# Reading a Nanobody Interface on LolA, One Variant at a Time

The target is the bacterial outer membrane lipoprotein carrier protein LolA, and the binder is a nanobody. Residues are numbered sequentially along each chain as shown.

Target, LolA: MRTRVWSWLVAGALLLISLPSPAQDVQAILNRVAETYRNAKSYQAQATLTQTRQGGGQQQRRSSTISTKYKAPNKVVTIVQGSDTMQVYSDGKTMYIYSPKDKQYMKMPAPATLTQMAGVSGVGSGDPSQIGTQLQAIFGNGKKLPDRNVGGTPVFVLQSTQSQQSQDGKSSLQLVATAFIDKANYLLRQLTIQATRSQGTQKVVETITLTFASQQVNPNLPDSVFAFKPPAGAKEIAPPQPARAPSAPR

Starting nanobody: QVQLQESGGGLVQAGGSLRLSCAASGTPFALSNAGWYRQAPGKERELVAGITLLLTINYADSVKGRFTISRDNAKNTVYLQMNSLKPEDTAVYYCAVSPFSFDGPPGKYKYWGQGTQVTVSS

Folding the sequences together gives this model.
């Protein structure tokens, strides 16, 4: 039992070493991120969303700032400024959606949770739990890159790469997503998604970068923060009517 | 390869509601923008609503305040909640999905569903 016994002992010793794999490290980080955001009873953030396109004879840049304040389960103030403009207010009873460009707003009953409001124009709901859910969806099968410092802050670095060919085989797409997660508090600091599209000799690179200037989990937010005060000259437009059954016989 | 299956269409009275669903397979849905288009007989296909992978939303002016787009990445599904329906909303509604781009103005979505009929009676 010469070489087979030694090979079996080496394999046995490797099986006894319970070291986390890179995929388990990624999932452990993502689970902590999701838990951190899910456990926020209140939340406040300032972020910049930058969008660039280069190639095909064009260069474009769009930038917006996003300010969010949130109190669970359904209070929010989200203000988007820059290339896009939109404001959403929910005081927990009434939701207001205000367009500064059109000087118009509508009101409707606030939903019980903001996950139903993810379909409202301008931005996501403002519920921080959506950040953790989205990162899990993007990076769940991704890899961990070496840790870095971003602006003096130590971060985990996660990356997901995906490729597609067109149905006709004449073009290709590479998507590279990168997340930078604060090692101390498991909050997202930056998310970058780059799409490289190639067709023949033509190449277009499109990038979205979301950067948090500040985030606070569980800040003290008084309810008056979520009140909507229509600006001067703003006009209310009719809200959507709720669905109802036809008049039923009694 | 890429498959989009719409459901939830049908016949409804004016003022009523419907919820459309579109299940996606064969695409990196979490890294994709999604949208709903509609086409009435004799008309061009038009954007109804779009939602990006970062949950940024765009609506056609004709549906603002009545329709709500949303997505569930765990189910690879995009939804359209249609309230206060009008006879002019009668159309075939198409789900559209495209891997990340800025946002989805008409003609930028690569993959399309077969459509679902919505009919609003007066």
């Amino acid at each position: 039992m010469r070489t087979r016994v030694w090979s079996w002992l080496v394999a046995g010793a490797l099986l006894l070493i319970s070291l986390p794999s890179p995929a388990q490290d990624v999932q452990a980080i993502l689970n902590r991120v999701a838990e951190t955001y899910r456990n926020a009873k209140s939340y406040q953030a300032q972020a910049t969303l930058t969008q660039t396109r280069q190639g095909g004879g064009q260069q474009q840049r769009r930038s917006s700032t996003i300010s969010t304040k949130y109190k669970a389960p359904n209070k929010v103030v989200t203000i988007v400024q820059g290339s896009d403009t939109m404001q959403v207010y929910s005081d927990g009873k009434t939701m207001y959606i205000y367009s500064p460009k059109d000087k118009q707003y509508m009101k409707m009953p606030a939903p019980a949770t903001l996950t139903q409001m993810a379909g409202v124009s301008g931005v996501g709901s403002g519920d921080p739990s959506q950040i953790g859910t989205q990162l899990q969806a993007i990076f769940g099968n991704g890899k961990k890159l070496p840790d870095r410092n971003v602006g003096g802050t130590p971060v985990f670095v996660l990356q997901s790469t995906q490729s597609q060919q067109s149905q006709d085989g004449k073009s290709s797409l590479q998507l590279v997503a990168t997340a930078f997660i604060d090692k101390a508090n498991y909050l997202l600091r930056q998310l970058t998604i780059q799409a490289t599209r190639s067709q023949g000799t033509q190449k277009v690179v499109e990038t979205i970068t979301l950067t948090f200037a500040s985030q606070q989990v569980n800040p003290n937010l008084p309810d008056s923060v979520f009140a909507f005060k229509p600006p001067a000259g703003a006009k209310e437009i009719a809200p959507p009517q709720p669905a109802r059954a036809p008049s039923a016989p009694r | 390869q890429v498959q989009l299956q719409e459901s939830g269409g049908g016949l409804v009275q004016a003022g009523g509601s419907l919820r459309l669903s579109c299940a996606a397979s064969g695409t990196p849905f979490a890294l994709s923008n999604a949208g709903w288009y509609r086409q009435a007989p004799g008309k061009e296909r038009e954007l109804v609503a779009g939602i990006t992978l970062l949950l940024t939303i765009n609506y056609a002016d004709s549906v603002k305040g009545r329709f709500t787009i949303s997505r569930d990445n765990a189910k690879n599904t995009v939804y359209l909640q249609m309230n206060s329906l009008k006879p002019e909303d009668t159309a075939v509604y198409y789900c559209a999905v495209s891997p990340f781009s800025f946002d989805g103005p008409p003609g930028k979505y690569k993959y399309w569903g077969q459509g679902t009929q919505v009919t609003v009676s007066s």

Every structure and every effect on binding described here is computed by a structure prediction model; these are reasonable guesses, and nothing has been measured.

## 1. A30G, F100Y and Y111F

Once A30G, F100Y and Y111F are in the sequence, affinity is predicted to be lower than that of the starting design, which remains the best design so far. In that design, Ala30 in CDR1 sits against the target's Ala137. Phe100 in CDR3 is far busier: it lies against the target's Leu175, Ile193, Ala195, Glu206, Thr207 and Ile208, and its backbone hydrogen-bonds to Arg197. Tyr111, also in CDR3, only grazes Gln164. For the variant, the model settles on no reliable pose, so the new contacts are unknown. One possible reason is that F100Y brings a polar hydroxyl into a largely hydrophobic setting.

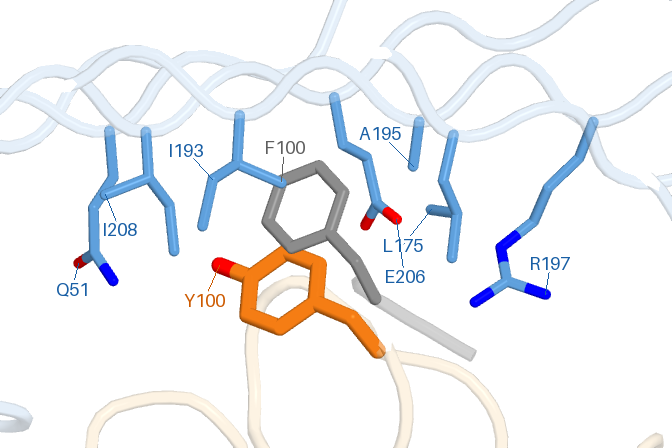
Close-up of F100Y, with the old side chain in gray, the new one in orange and target residues, including Leu175, Ile193 and Ile208, in blue. Here and below, any dashes link polar atoms that lie close in one sampled model; the discussion ignores those that don't recur across predictions.

## 2. L31F, F102L and D103S

If L31F, F102L and D103S go ahead, the starting design is expected to remain the better binder of the target, and it is kept. Leu31 in CDR1 packs against the target's Ile138, Gln162 and Leu175. Phe102 in CDR3 rests on a different patch, made of Gln51, Thr52, Arg53 and Glu206. Its neighbor Asp103 has no lasting contact with the target. None of the three new side chains can be placed with confidence. Leucine is smaller than phenylalanine and has no aromatic ring, so F102L may cover its patch less well, but the three substitutions cannot be separated.

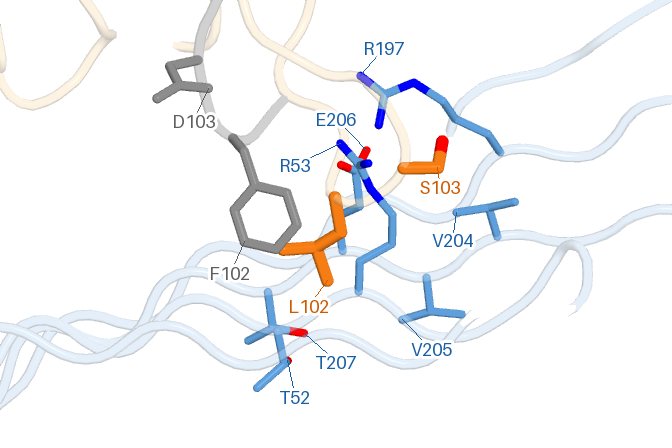
Close-up of F102L and D103S, laid onto the earlier design's pose, near the target's Thr52, Arg53 and Glu206.

## 3. T27R, S101G and D103N

The interface with the target after T27R, S101G and D103N is plausibly less stable, according to the model, and the starting design is still the one to build on. Thr27 in CDR1 makes only slight contact with the target's Gln164, and Asp103 in CDR3 has no steady partner. Ser101, between Phe100 and Phe102, does more: it hydrogen-bonds to the target's Glu206. Glycine has no side chain with which to replace that bond, which may account for part of the loss. The variant's own contacts cannot be read, because its predicted pose is uncertain.

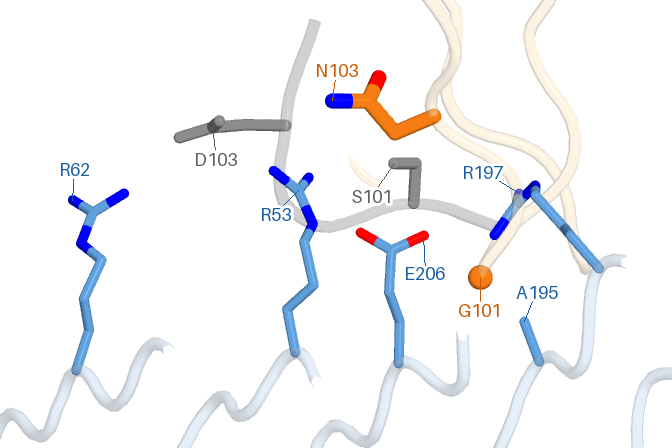
Close-up of D103N and S101G, laid onto the earlier design's pose, near the target's Arg53, Arg62 and Glu206.

## 4. P99I, F100M and F102R

When P99I, F100M and F102R are introduced, the complex with the target is predicted to be weaker, and the starting design stays in place. All three substitutions fall in CDR3. Pro99 packs against the target's Leu173, and its backbone hydrogen-bonds to Arg197. Phe100 occupies the hydrophobic stretch around Leu175 and Ile193, while Phe102 lies over Gln51, Thr52, Arg53 and Glu206. The model finds no dependable position for any of the replacements. F102R puts a positive charge where the target already has one, at Arg53, and repulsion between the two may contribute.

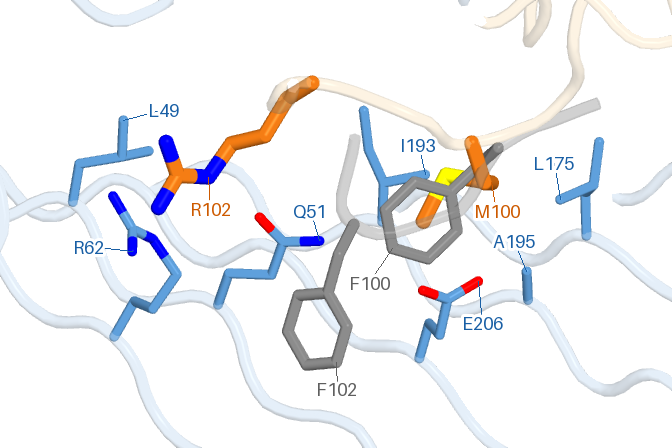
Close-up of F100M and F102R near the target's Gln51, Arg62, Leu175 and Glu206.

## 5. L31Y, F100L and Y111T

Together, L31Y, F100L and Y111T appear to impair binding to the target in the model's estimate, so the starting design is carried on unchanged. Leu31 in CDR1 contacts the target's Ile138, Gln162 and Leu175. Phe100 has its broad set of contacts from Leu175 to Ile208, and Tyr111 brushes Gln164. What replaces these contacts is not known, since the predicted complex is unsettled. L31Y adds a larger, more polar side chain beside Ile138 and Leu175, which may suit them poorly, although either of the other changes could matter as much.

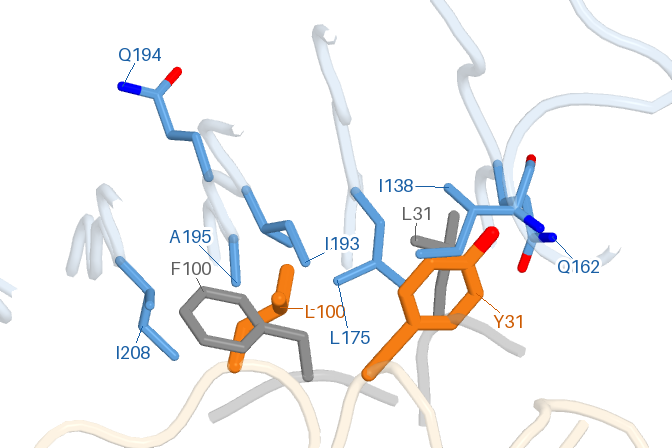
Close-up of F100L and L31Y near the target's Ile138, Leu175 and Ile193.

## 6. I51F, K110R and Y111R

Once I51F, K110R and Y111R are in the sequence, predicted affinity is lower, and the starting design is retained. These positions contribute little direct contact. Ile51 in CDR2 just reaches the target's Ala118, Lys110 in CDR3 has no steady partner, and Tyr111 only skims Gln164. K110R also keeps the positive charge already present. The contacts therefore do not explain the result, and the variant's uncertain pose offers no further clue.

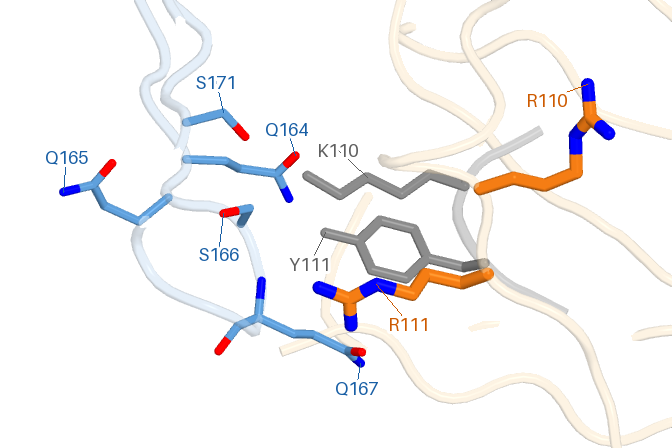
Close-up of K110R and Y111R, laid onto the earlier design's pose, near the target's Gln164, Gln165 and Gln167.

## 7. L55W, F100L and F102W

If L55W, F100L and F102W go ahead, the starting design is predicted to outperform the result as a binder of the target, so it is kept. Leu55 in CDR2 packs against the target's Gly124. In CDR3, Phe100 covers the stretch around Leu175, Ile193 and Ile208, and Phe102 covers Gln51, Thr52, Arg53 and Glu206. With no trustworthy pose for the variant, the new contacts stay unknown. Tryptophan is much bulkier than leucine, and L55W may be too large for its place beside Gly124. That remains an inference, because two CDR3 residues change as well.

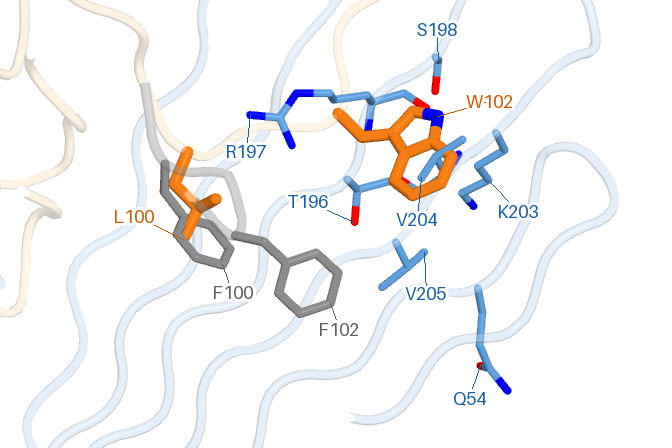
Close-up of F102W and F100L, laid onto the earlier design's pose, near the target's Arg197, Lys203 and Val205.

## 8. L53D, L54V and F102L

The interface with the target after L53D, L54V and F102L is, by prediction, much less stable, and the starting design goes forward again. Leu53 in CDR2 packs against the target's Ile193, while its backbone hydrogen-bonds to Gln134. Leu54 beside it rests on Ile208, and Phe102 in CDR3 lies across Gln51, Thr52, Arg53 and Glu206. The model cannot place the new side chains reliably. L53D sets a charged group against hydrophobic Ile193, a poor match that may explain some of this large loss.

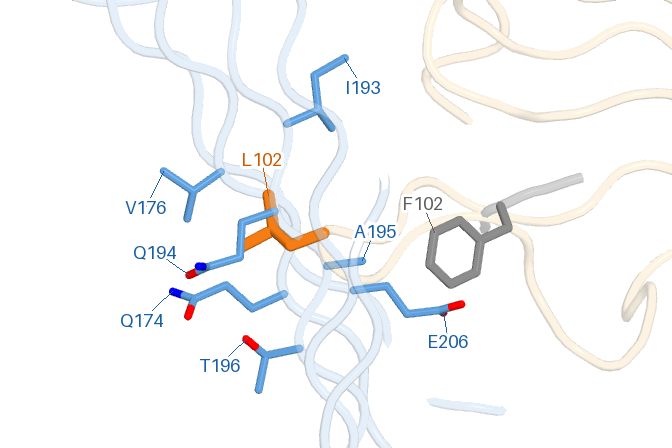
Close-up of F102L, laid onto the earlier design's pose, near the target's Ile193, Ala195 and Glu206.

## 9. L55G, T56F and F100A

When L55G, T56F and F100A are introduced, the complex with the target is predicted to be much tighter, and this variant becomes the best design so far. The pose shifts. In CDR2, Leu55 had packed on the target's Gly124; Gly55 now lies lightly against Met117, Ala118, Gly119 and Gly124. Thr56 had only grazed the target, whereas Phe56 packs against Ile66, Val80, Met86, Val123 and Gly124. In CDR3, Ala100 keeps only the packing on Ile193 from the wide set held by Phe100.

Elsewhere, Ala30 reaches Ile138, Leu31 reaches Ala177, and the backbone of Leu53 bonds with that of Val120. Leu53's bond to Gln134 and Ser101's bond to Glu206 are lost. A large aromatic side chain suits the hydrophobic group around Phe56, which probably helps, though the three substitutions are not tested apart.

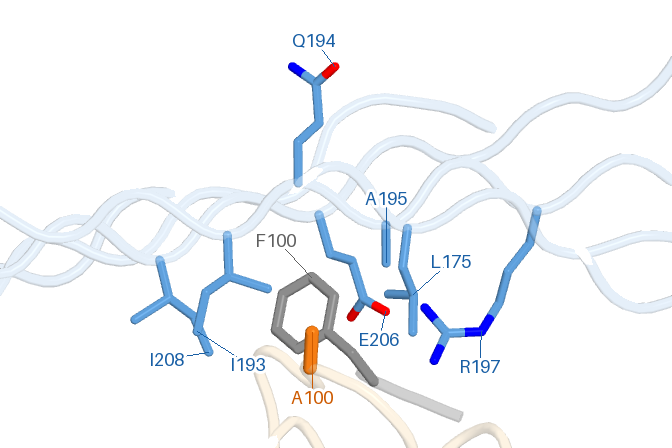
Close-up of F100A near the target's Leu175, Ile193, Arg197 and Ile208.

## 10. L31I, I57T and P99Y

Added to the new best design, L31I, I57T and P99Y appear to impair binding to the target severely, as modelled, and they are not carried forward. Leu31 in CDR1 now packs against the target's Ile138, Leu175, Ala177 and Ile193. Ile57 in CDR2 rests on Met117. Pro99 in CDR3 touches Leu173 and Leu175, with its backbone bonded to Arg197. The model gives no firm pose for the variant. Isoleucine is as hydrophobic as leucine, and the lost contacts alone do not show which change does the harm.

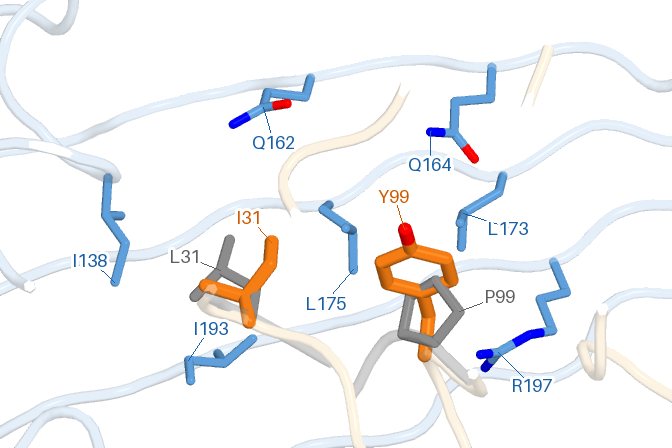
Close-up of L31I and P99Y, laid onto the earlier design's pose, near the target's Ile138, Leu173, Leu175 and Arg197.

## 11. P28T, G55Y and S101E

Once P28T, G55Y and S101E are in the sequence, affinity is predicted to be much lower, and the best design so far is unchanged. Pro28 in CDR1 packs against the target's Leu175. Gly55 in CDR2 lies lightly along Met117, Ala118, Gly119 and Gly124, and Ser101 in CDR3 lightly meets Gln51, Glu206 and Ile208. No contact of the variant is predicted with confidence. S101E places a negative charge near the target's Glu206, which is also negative, so repulsion may play a part.

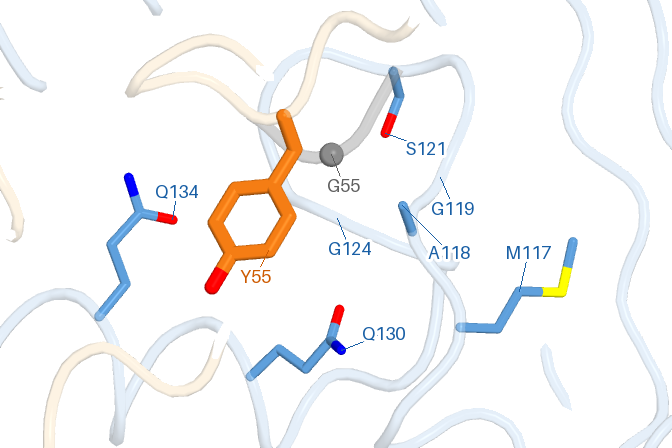
Close-up of G55Y near the target's Met117, Ala118, Gly119 and Gly124.

## 12. F56I, S98N and P99Y

If F56I, S98N and P99Y go ahead, the best design so far is predicted to remain by far the better binder of the target, and it is kept. Here the model does provide a pose, and it has shifted. Phe56 in CDR2 had packed against the target's Ile66, Val80, Met86, Val123 and Gly124; Ile56 holds no steady contact at all. In CDR3, Asn98 gains a hydrogen bond to Arg197, and Tyr99 keeps Pro99's contacts with Leu173, Leu175 and Arg197.

Pro28 loses Leu175, Phe102 loses Glu206, and Ala100 exchanges Ile193 for Ile208. Isoleucine is smaller than phenylalanine and lacks its ring, so the emptied patch around position 56 is a likely part of the loss.

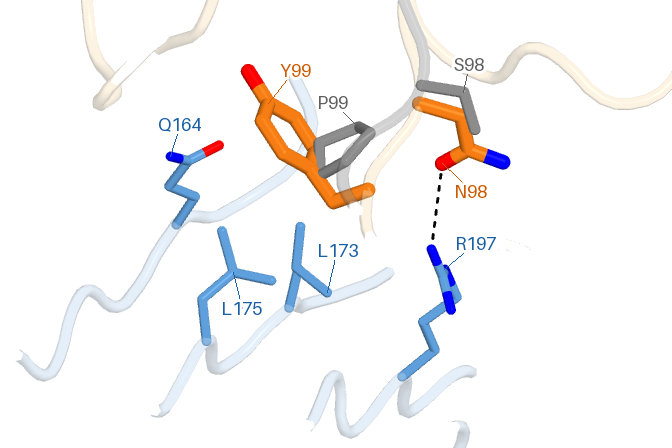
Close-up of P99Y and S98N near the target's Leu173, Leu175 and Arg197.

## 13. G55H, P99V and F102Q

The interface with the target after G55H, P99V and F102Q is plausibly far less stable in the model's view, and the best design so far stands. Gly55 in CDR2 makes its light contacts from Met117 to Gly124. Pro99 in CDR3 packs on Leu173 and Leu175. Phe102 has become a major contact, spread over the target's Gln51, Thr52, Arg53, Gln60, Arg61, Arg62 and Glu206, with backbone hydrogen bonds to Gln51 and Glu206. The variant's pose is too uncertain to show what survives. Glutamine is smaller and has no ring, so F102Q may give up much of that packing.

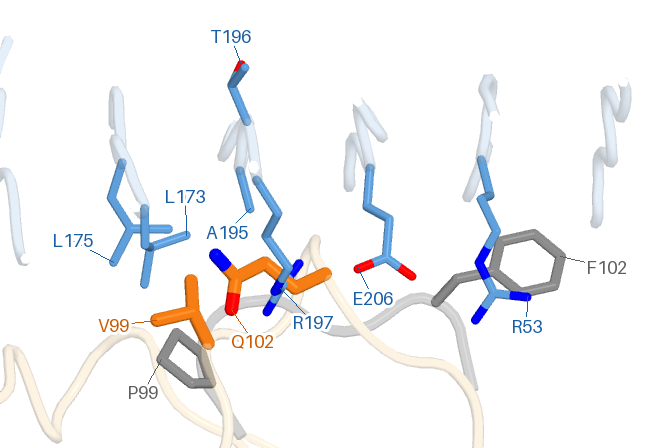
Close-up of F102Q and P99V, laid onto the earlier design's pose, near the target's Arg53, Leu173, Leu175 and Glu206.

## 14. P28N, P99Y and K110D

When P28N, P99Y and K110D are introduced, the complex with the target is predicted to be tighter, and this variant becomes the best design so far. In CDR1, Pro28 had packed on the target's Leu175; Asn28 instead makes a backbone hydrogen bond to Gln162. In CDR3, Tyr99 retains the packing on Leu173 and Leu175 and the backbone bond to Arg197. Lys110 had no steady partner, while Asp110 forms a salt bridge with Arg197.

Val2 now packs on Gln164, Gly26 bonds through its backbone to Gln162, and Ala100 reaches Glu206. Leu31 loses Leu175, Phe102 loses its packing on Glu206, and Tyr109 loses Arg197. The opposite charges of Asp110 and Arg197 offer a sensible reason for the gain, but the other two substitutions may share in it.

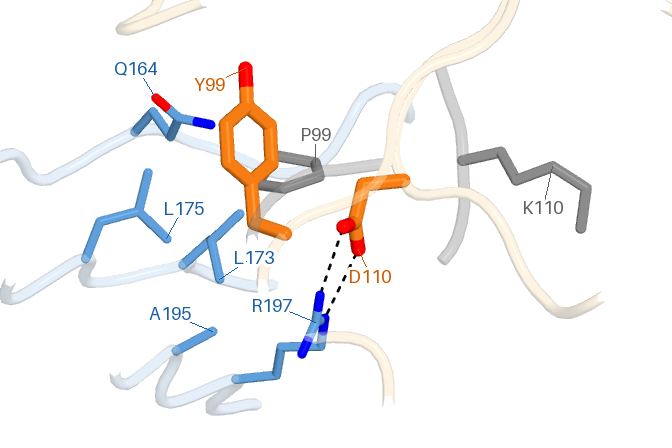
Close-up of P99Y and K110D near the target's Leu173, Leu175 and Arg197.

## 15. L53F, I57T and S101T

Together, L53F, I57T and S101T appear to have almost no effect on binding to the target, as predicted, so the best design so far is left as it is. In CDR2, Phe53 keeps Leu53's backbone bond with the target's Val120 and its packing on Val120 and Ile193, and adds Leu191 and Ile208. Thr57 lightly touches Met86, where Ile57 had no steady contact. In CDR3, Thr101 makes the same slight contacts with Gln51 and Glu206 as Ser101, plus one with Arg197. The extra packing of Phe53 brings no clear predicted benefit, and the contacts do not say why.

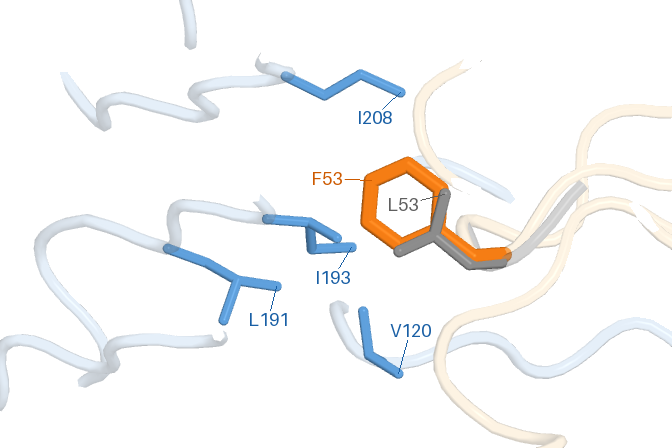
Close-up of L53F near the target's Val120, Leu191, Ile193 and Ile208.

## The best design and what this target wants

The best design overall is the one carrying L55G, T56F and F100A together with P28N, P99Y and K110D. It is predicted to bind far better than the starting design.

Final nanobody: QVQLQESGGGLVQAGGSLRLSCAASGTNFALSNAGWYRQAPGKERELVAGITLLGFINYADSVKGRFTISRDNAKNTVYLQMNSLKPEDTAVYYCAVSYASFDGPPGKYDYWGQGTQVTVSS

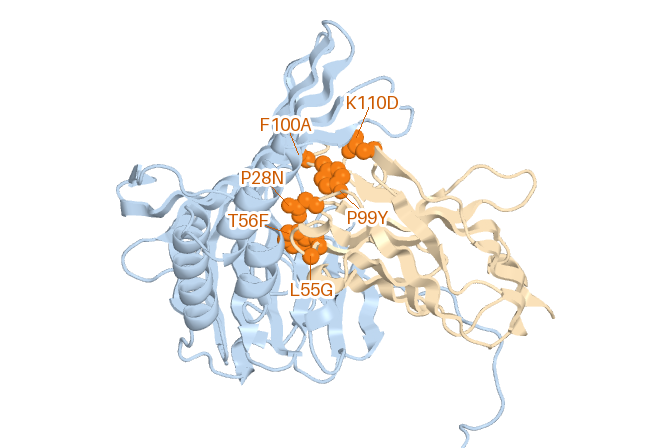
The whole final complex, with the target in pale blue, the nanobody in pale orange and the side chains that differ from the start shown as orange spheres.

The predictions favor a binder that meets LolA's hydrophobic surface with well-placed hydrophobic side chains and its arginines with acidic ones. In CDR2, position 56 favors a large aromatic: Phe56 packs on Ile66, Thr78, Met86 and Gly124, and the variant with isoleucine there fares much worse. Position 55 seems to want glycine, since every variant with Trp, Tyr or His there does poorly, always in company with other changes. Position 53 accepts Leu or Phe, while the variant with Asp fails badly.

In CDR3, Phe102 is best left alone. It spans Gln51 to Arg62, and variants with Leu, Arg, Trp or Gln all lose predicted affinity, though never as single changes. Position 100 does not need bulk, as alanine serves in the best design. Tyr99 packs on Leu173 and Leu175, but it appears in losing variants as well as a winning one, so it is no guarantee by itself. Asp110 pairs with Arg197, and Asp103 with Arg53, so negative charge is worth keeping at both. By the same logic, avoid an acidic residue at position 101, near Glu206.

In CDR1, Leu31 packs on Ile138, Ala177 and Ile193, and no variant that replaces it improves the prediction. Because substitutions were always made in threes, each of these preferences is a well-supported guess at best, and single changes would be the way to test them.